# Substitutions in a minibinder against an Aspergillus antimicrobial peptide

The target is a secreted antimicrobial peptide from Aspergillus.

Target sequence: MKLFTIITLLASASATIVYPYTSASCGGSTVGRITSCGCTNMGANYKIKGAKLNFQKATASFYKGKNCEGVFISKASDQSCVKLPVGWSSFGSVKIHGGTC

Starting minibinder sequence: MDFEEVIKLAREAQKNGDPEALQEYVLALKKAGYAEELKKEVEKFKKEFGEEEVEYMERVINA

Here is the predicted structure of the unmutated complex.
Amino acid sequence: MKLFTIITLLASASATIVYPYTSASCGGSTVGRITSCGCTNMGANYKIKGAKLNFQKATASFYKGKNCEGVFISKASDQSCVKLPVGWSSFGSVKIHGGTC
Amino acid sequence: MDFEEVIKLAREAQKNGDPEALQEYVLALKKAGYAEELKKEVEKFKKEFGEEEVEYMERVINA
Repeated sequence: MKLFTIITLLASASATIVYPYTSASCGGSTVGRITSCGCTNMGANYKIKGAKLNFQKATASFYKGKNCEGVFISKASDQSCVKLPVGWSSFGSVKIHGGTC
Repeated sequence: MDFEEVIKLAREAQKNGDPEALQEYVLALKKAGYAEELKKEVEKFKKEFGEEEVEYMERVINA
């Protein structure tokens, strides 16, 4: 059980997983897999227009802009496809927070 | 606890995109017994920020 103790002290990943898509309907293949607690910028190489959320305790907050600042929506359940809110052209960043974080 | 001071902090957290601070302030108000006042404030938040953007605050209140 020694390995378990060391790993848990260093863990910054969440059990919640965000899968970003360039398709607004989450069609085709995801372009990533986000598990890091805290803020992750999206769309460096892609316009992210949808996201699948595999929820496990930690909330995923989706931001219009980068760096997890300003206008956001939050999801705290499984989502087959998180849709863009009215007036958003893409998701700029996502913050995974609460729960196991 | 001063409801007006803490709800002002919650409004700033909502505006700035800080869901963790928003949760902290809303839970503090709920624990202090301000649940009914919070429900009234949700309607003001919806007018200012939009319904979908305020769903997180509502979820924290109702948790």

All structures here are computer models, and the effects on binding are predicted from them rather than measured.

## Helix 4 and the target's strands

The first variant, p.Glu53Phe in helix 4 of the binder, is predicted to weaken binding relative to the starting design, which remains the baseline. Glu53 only grazes the target's Phe72, Ile73 and Trp88. Those hydrophobic neighbours might seem to suit phenylalanine, but the variant cannot be placed reliably on the target, so no new contacts are available to explain the result.

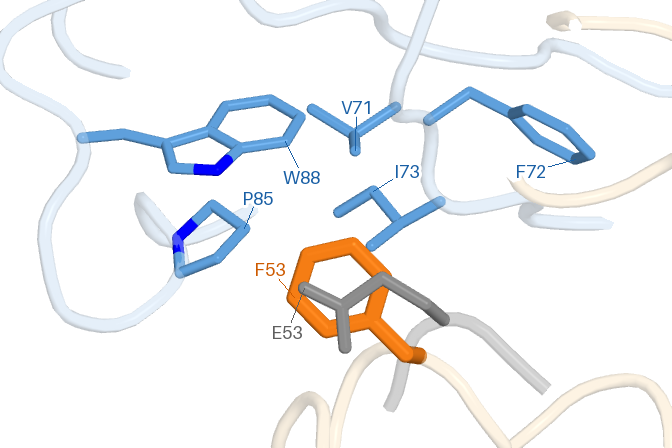
The p.Glu53Phe substitution, with the old side chain in gray, the new one in orange, and target residues Val71, Phe72, Ile73, Pro85 and Trp88 in blue. These views use one predicted model apiece and draw its polar contacts as dashes; the description keeps to bonds found in a majority of the models.

One turn along the helix, p.Tyr56Phe is predicted to strengthen binding greatly and becomes the baseline. Tyr56 rests against the target's Phe72, Ser74 and His97, and Phe56 keeps the contacts with Ser74 and His97. Since only the hydroxyl is removed, the site plausibly suits an aromatic ring with no polar group to bury.

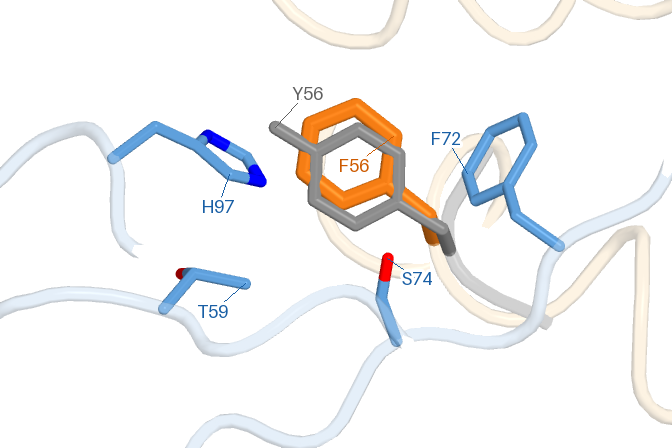
The p.Tyr56Phe substitution beside target residues Thr59, Phe72, Ser74 and His97.

## Glutamates facing the target's lysines

In helix 2, p.Glu20Asp is predicted to be harmless but of no clear benefit, and it is not carried forward. Glu20 forms a salt bridge with the target's Lys95 and lies against its His97. The shorter Asp20 loses the bridge and only brushes His97, while binder Phe56 regains contact with target Phe72. The retained negative charge, or that regained contact, may offset the shorter reach.

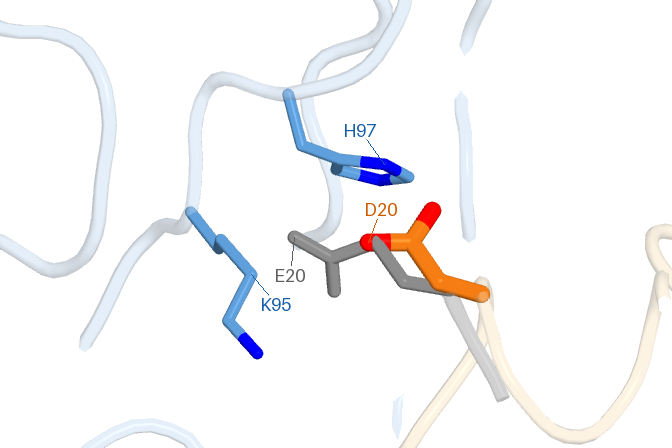
The p.Glu20Asp substitution with target residues Lys95 and His97.

Back in helix 4, p.Glu52Leu is predicted to be very harmful and is dropped. In the baseline, Glu52 touches the target's Ile73 and pairs with its Lys75. With leucine, the modelling finds no dependable binding arrangement. Leucine cannot complement the lysine's charge, which suggests that a polar or acidic residue fits better here.

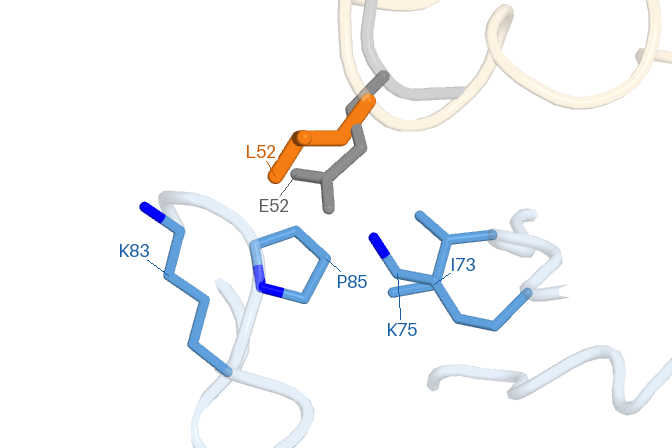
The p.Glu52Leu substitution near target residues Ile73, Lys75, Lys83 and Pro85.

## The end of helix 1

A large gain in predicted binding strength follows p.Asn16Lys, which joins Phe56 in the baseline. Asn16 and Lys16 make the same main-chain hydrogen bond to the backbone of the target's Gly70, a bond that needs no particular side chain. Elsewhere, binder Phe56 picks up target Phe72 again. The lysine side chain gains no partner, so the contacts do not account for the size of the effect.

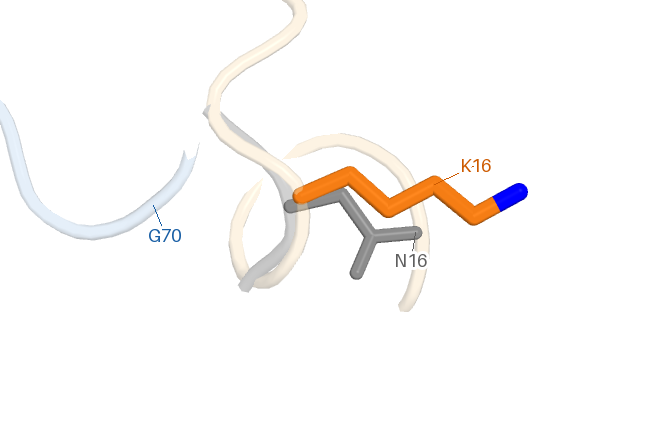
The p.Asn16Lys substitution next to target residue Gly70.

## Charged positions on helices 2 and 4

The variant p.Arg59Tyr, in helix 4, is predicted to weaken binding sharply, leaving the baseline unchanged. Arg59 donates a hydrogen bond to the target's Ser74 and leans on its Ala76, whereas tyrosine keeps only the Ala76 contact. Binder Gln14 now meets target Phe72, and binder Phe56 shifts from that residue to the target's Thr59. This rearranged packing apparently cannot replace the arginine's hydrogen bond.

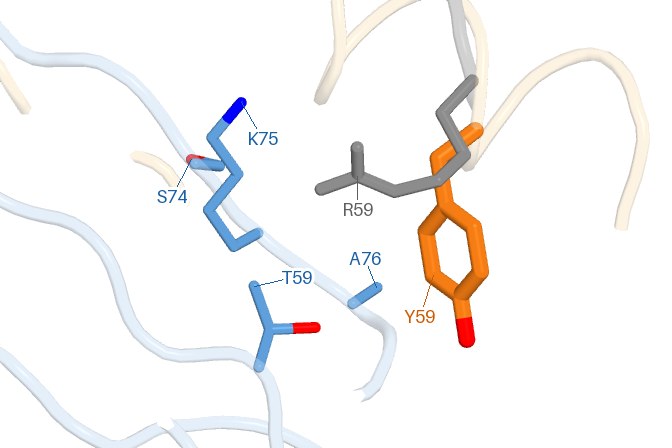
The p.Arg59Tyr substitution with target residues Thr59, Ser74, Lys75 and Ala76.

In helix 2, p.Glu20Ser is predicted to be very harmful, so Glu20 stays. Serine gives up the salt bridge to the target's Lys95 and scarcely reaches His97, and binder Glu52 also loses its contacts with target Ile73 and Lys75. Aspartate had similarly sparse contacts at position 20 and was tolerated, albeit in an earlier baseline, which points to negative charge mattering more than length.

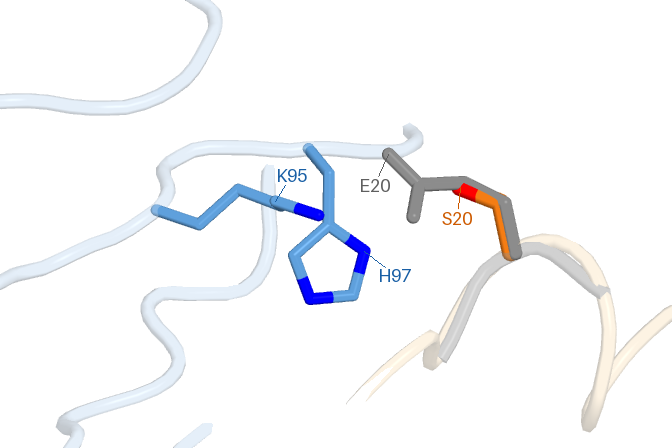
The p.Glu20Ser substitution beside target residues Lys95 and His97.

With p.Glu53Ala, binding is predicted to be much weaker, and the variant is set aside. Glu53 lightly touches the target's Phe72, Ile73, Pro85 and Trp88, while alanine retains only faint contact with Phe72 and Ile73. The salt bridge from binder Glu52 to target Lys75 also disappears. Even a loosely fitting side chain may help seat this part of the helix in a way that a methyl group cannot.

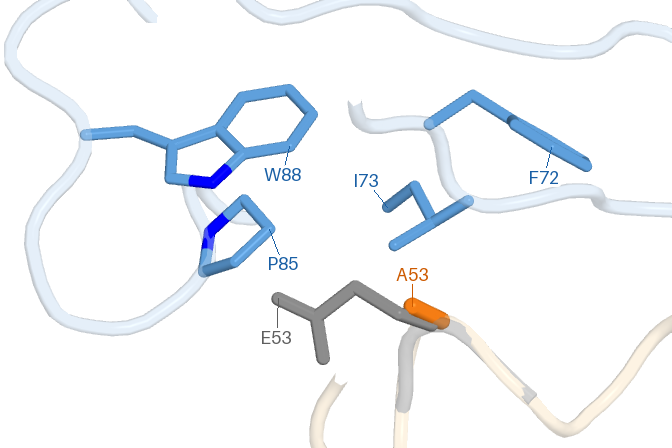
The p.Glu53Ala substitution among target residues Phe72, Ile73, Pro85 and Trp88.

The substitution p.Arg59Ser is predicted to be harmful and is not kept. Where arginine reaches the target's Ser74 and Ala76, serine makes no lasting contact, and binder Glu20 loses its bridge to target Lys95. Serine can form hydrogen bonds, but it is probably too short to span this gap.

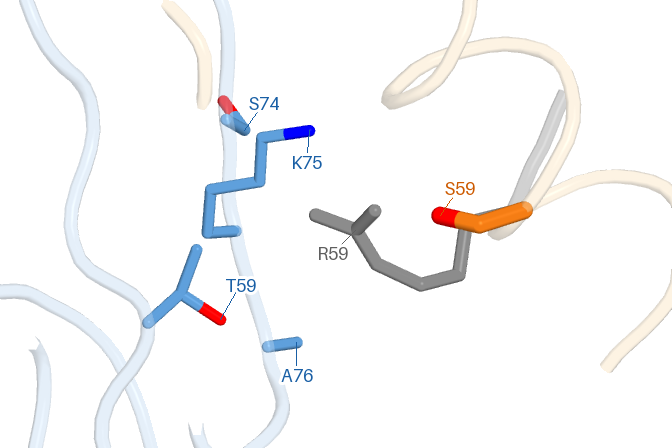
The p.Arg59Ser substitution near target residues Thr59, Ser74, Lys75 and Ala76.

Next, p.Glu20Leu is predicted to weaken binding severely, and the baseline stands. The glutamate engages the target's Lys95 and His97, but the leucine variant yields no trustworthy model of the complex. Leucine, like serine, removes the negative charge, consistent with a preference for an acid opposite Lys95.

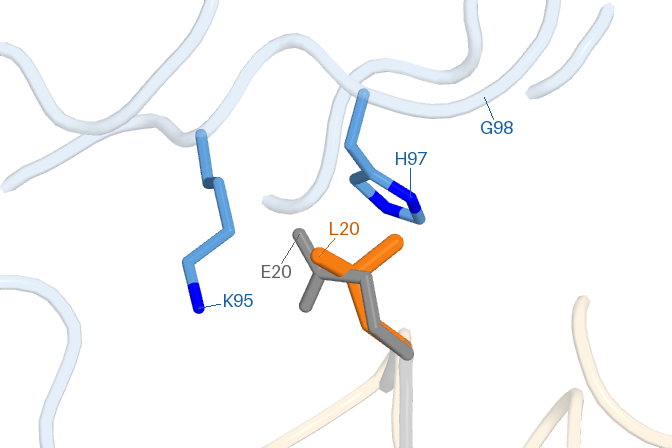
The p.Glu20Leu substitution with target residues Lys95, His97 and Gly98.

The prediction for p.Arg59His is strongly harmful, so arginine is retained. Histidine holds neither Ser74 nor Ala76 of the target and finds no other stable partner. The losses extend across the binder, with Glu20 parting from target Lys95 and Glu52 from target Ile73 and Lys75. This suggests that Arg59 helps set the position of the binder as a whole.

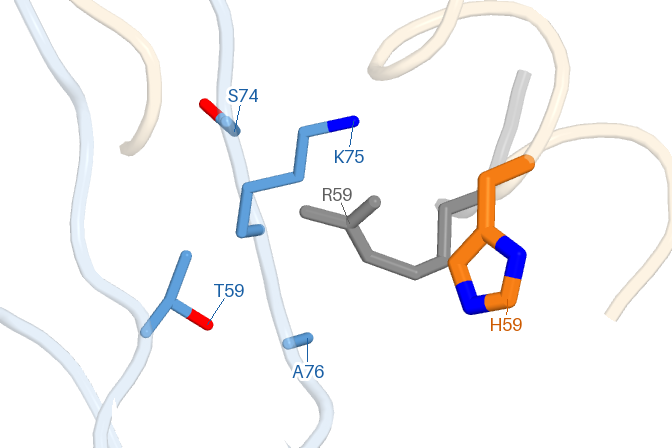
The p.Arg59His substitution beside target residues Thr59, Ser74, Lys75 and Ala76.

## The target-facing side of helix 4

The variant p.Glu53His is predicted to be helpful, and His53 enters the baseline alongside Lys16 and Phe56. In place of the glutamate's glancing contacts, histidine nestles against the target's Val71, Pro85 and Trp88 and hydrogen-bonds to the backbone of Phe72. The gain comes even though binder Glu52 loses its bridge to target Lys75 and binder Phe56 its contact with target Phe72.

A compact ring that can both pack and hydrogen-bond seems to match this site, where nonpolar side chains surround an accessible piece of backbone. That reading also fits the earlier variants, since phenylalanine offers a ring without a polar atom and alanine offers neither.

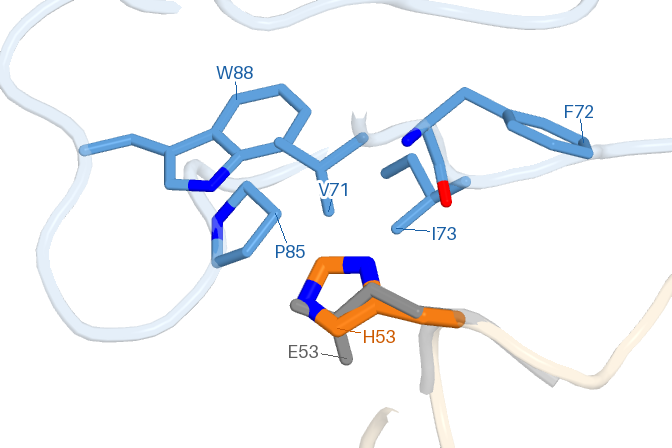
The p.Glu53His substitution among target residues Val71, Phe72, Ile73, Pro85 and Trp88.

Against this baseline, p.Arg59Gln is predicted to weaken binding and is not adopted. Arg59 now hydrogen-bonds to both the backbone and the side chain of the target's Ser74, while lying along Ser74 and Ala76. Glutamine sustains none of these contacts. Its amide can donate hydrogen bonds, but it presumably lacks the reach of arginine's guanidinium group.

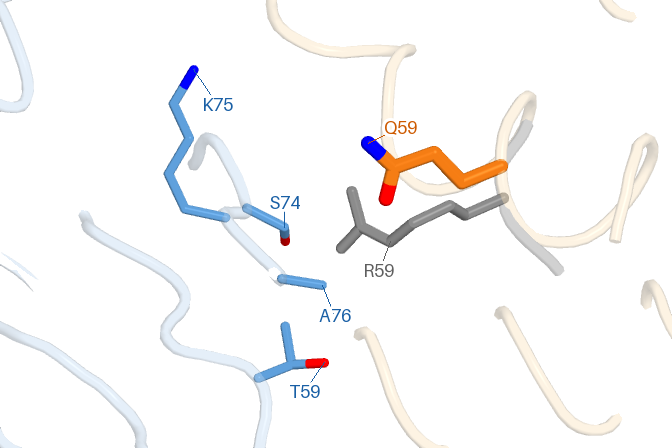
The p.Arg59Gln substitution with target residues Thr59, Ser74, Lys75 and Ala76.

For p.Glu55Trp, the prediction is much weaker binding, and Glu55 remains. Its salt bridge with the target's Lys75 gives way to packing of the indole against Ser74 and Lys75. Binder Glu52 gains a hydrogen bond to the backbone of target Val86, but His53 loses target Val71 and Arg59 loses its hydrogen bonds to target Ser74. Added bulk appears to be a poor exchange for the charge pair and the polar contacts beside it.

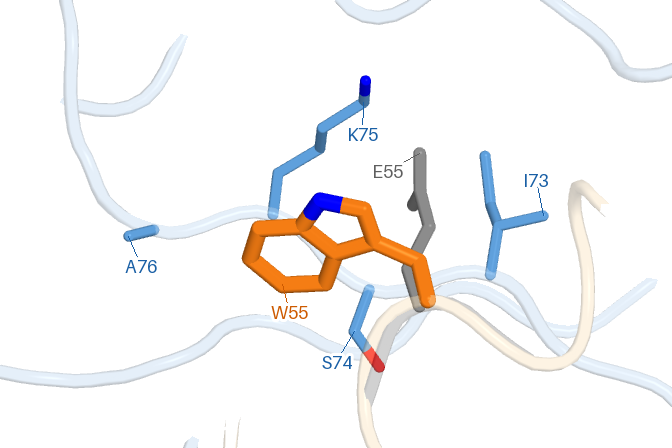
The p.Glu55Trp substitution near target residues Ile73, Ser74, Lys75 and Ala76.

The variant p.Arg59Thr is predicted to be harmful and is discarded. The short, branched threonine has no persistent contact with the target, so the interactions with Ser74 and Ala76 are lost. A new hydrogen bond from binder Glu52 to the backbone of target Val86 apparently does not make up the difference.

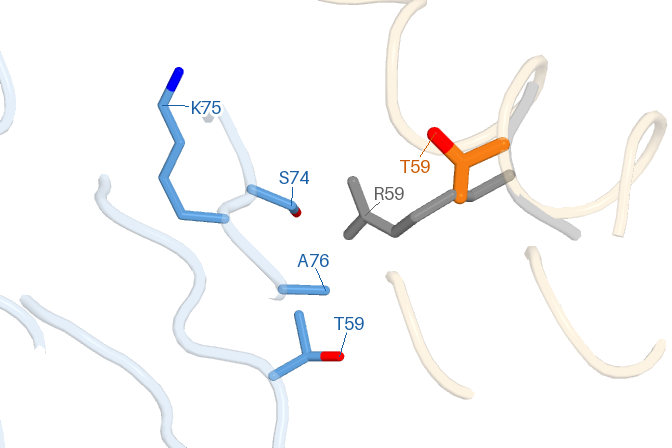
The p.Arg59Thr substitution next to target residues Thr59, Ser74, Lys75 and Ala76.

At the same position, p.Arg59Phe is predicted to weaken binding, and the baseline holds. Phenylalanine still reaches the target's Ala76, but its ring cannot reproduce the hydrogen bonds to Ser74. As with tyrosine, contact with Ala76 alone seems insufficient.

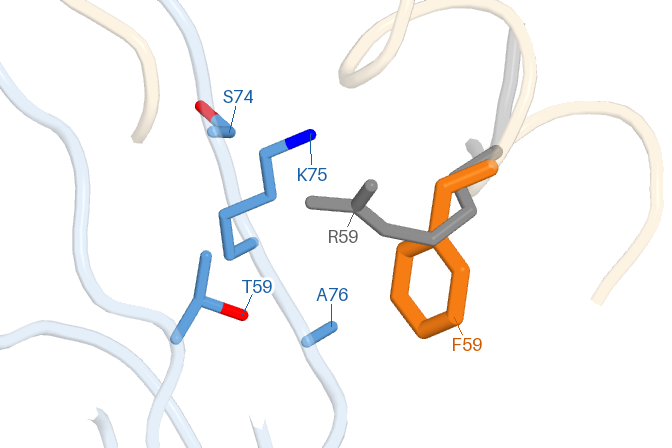
The p.Arg59Phe substitution beside target residues Thr59, Ser74, Lys75 and Ala76.

The substitution p.Glu55Arg is predicted to be very harmful and is not retained. It replaces the salt bridge to the target's Lys75 with a positive charge close to that lysine, and binder Arg59 loses its hydrogen bond to the side chain of target Ser74. Repulsion probably contributes, although the result with neutral tryptophan suggests that losing the acid is costly in itself.

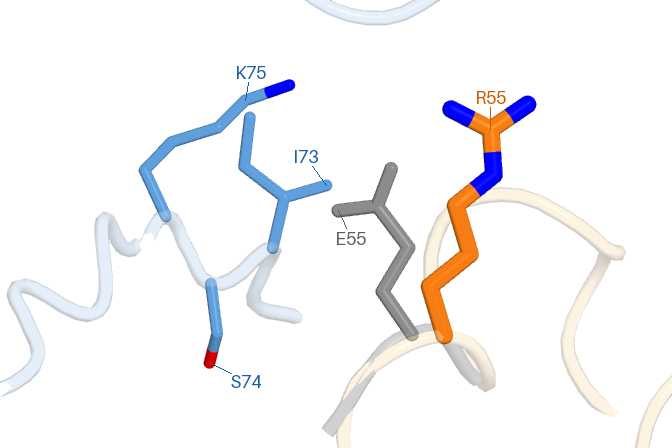
The p.Glu55Arg substitution with target residues Ile73, Ser74 and Lys75.

With p.Phe56Arg, binding is predicted to weaken greatly, so Phe56 is kept. The phenyl ring sits against the target's Ser74 and His97, whereas the arginine variant settles into no credible bound position. A flexible, charged side chain is probably ill suited to a site where even tyrosine's hydroxyl is disfavoured.

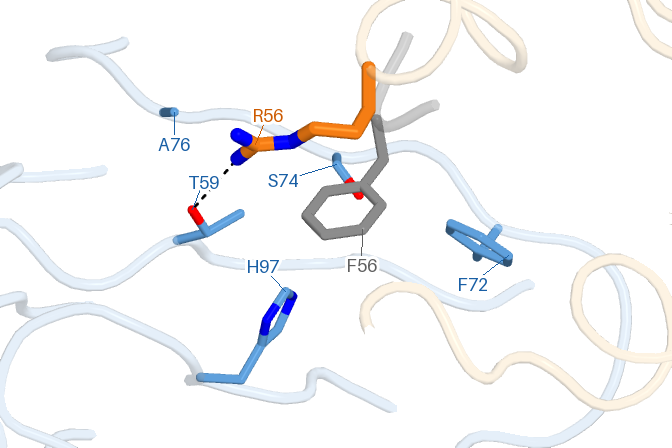
The p.Phe56Arg substitution among target residues Thr59, Phe72, Ser74, Ala76 and His97.

## The whole interface

The best design overall is p.Asn16Lys + p.Glu53His + p.Tyr56Phe. It is predicted to bind far more strongly than the starting design, and its interface is modelled with confidence.

Final sequence: MDFEEVIKLAREAQKKGDPEALQEYVLALKKAGYAEELKKEVEKFKKEFGEEHVEFMERVINA

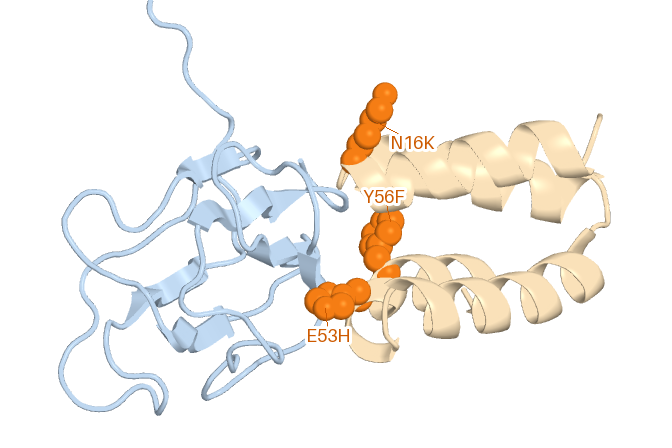
The whole final complex, with the target in pale blue, the binder in pale orange, and the side chains of p.Asn16Lys + p.Glu53His + p.Tyr56Phe as orange spheres.

The predictions favour a binder whose helix 4 meets the target with a mixture of rings and charged side chains. At binder position 53 they favour histidine, which fits against target Val71, Pro85 and Trp88 while bonding to the Phe72 backbone. They also favour glutamate at 55 opposite target Lys75, a nonpolar aromatic ring at 56 against target Ser74 and His97, and arginine at 59, whose long side chain hydrogen-bonds to Ser74. Glutamate is preferred to leucine at 52, although in the final model it rests against target Pro85 without a salt bridge.

Outside helix 4, the predictions favour an acid at binder position 20, near target Lys95 and His97, with glutamate and aspartate about equal. Lysine is preferred to asparagine at 16, though its bond to target Gly70 uses only the backbone. The binder's Gly17 backbone bonds to target Tyr63, and its Pro19 lies against target Phe72 and His97, but neither position is tested by substitution.

The changes to avoid, according to these predictions, are removing the negative charge at 20, 52 or 55, putting alanine or phenylalanine at 53, placing a hydroxyl or positive charge at 56, and exchanging Arg59 for a shorter polar or an aromatic residue.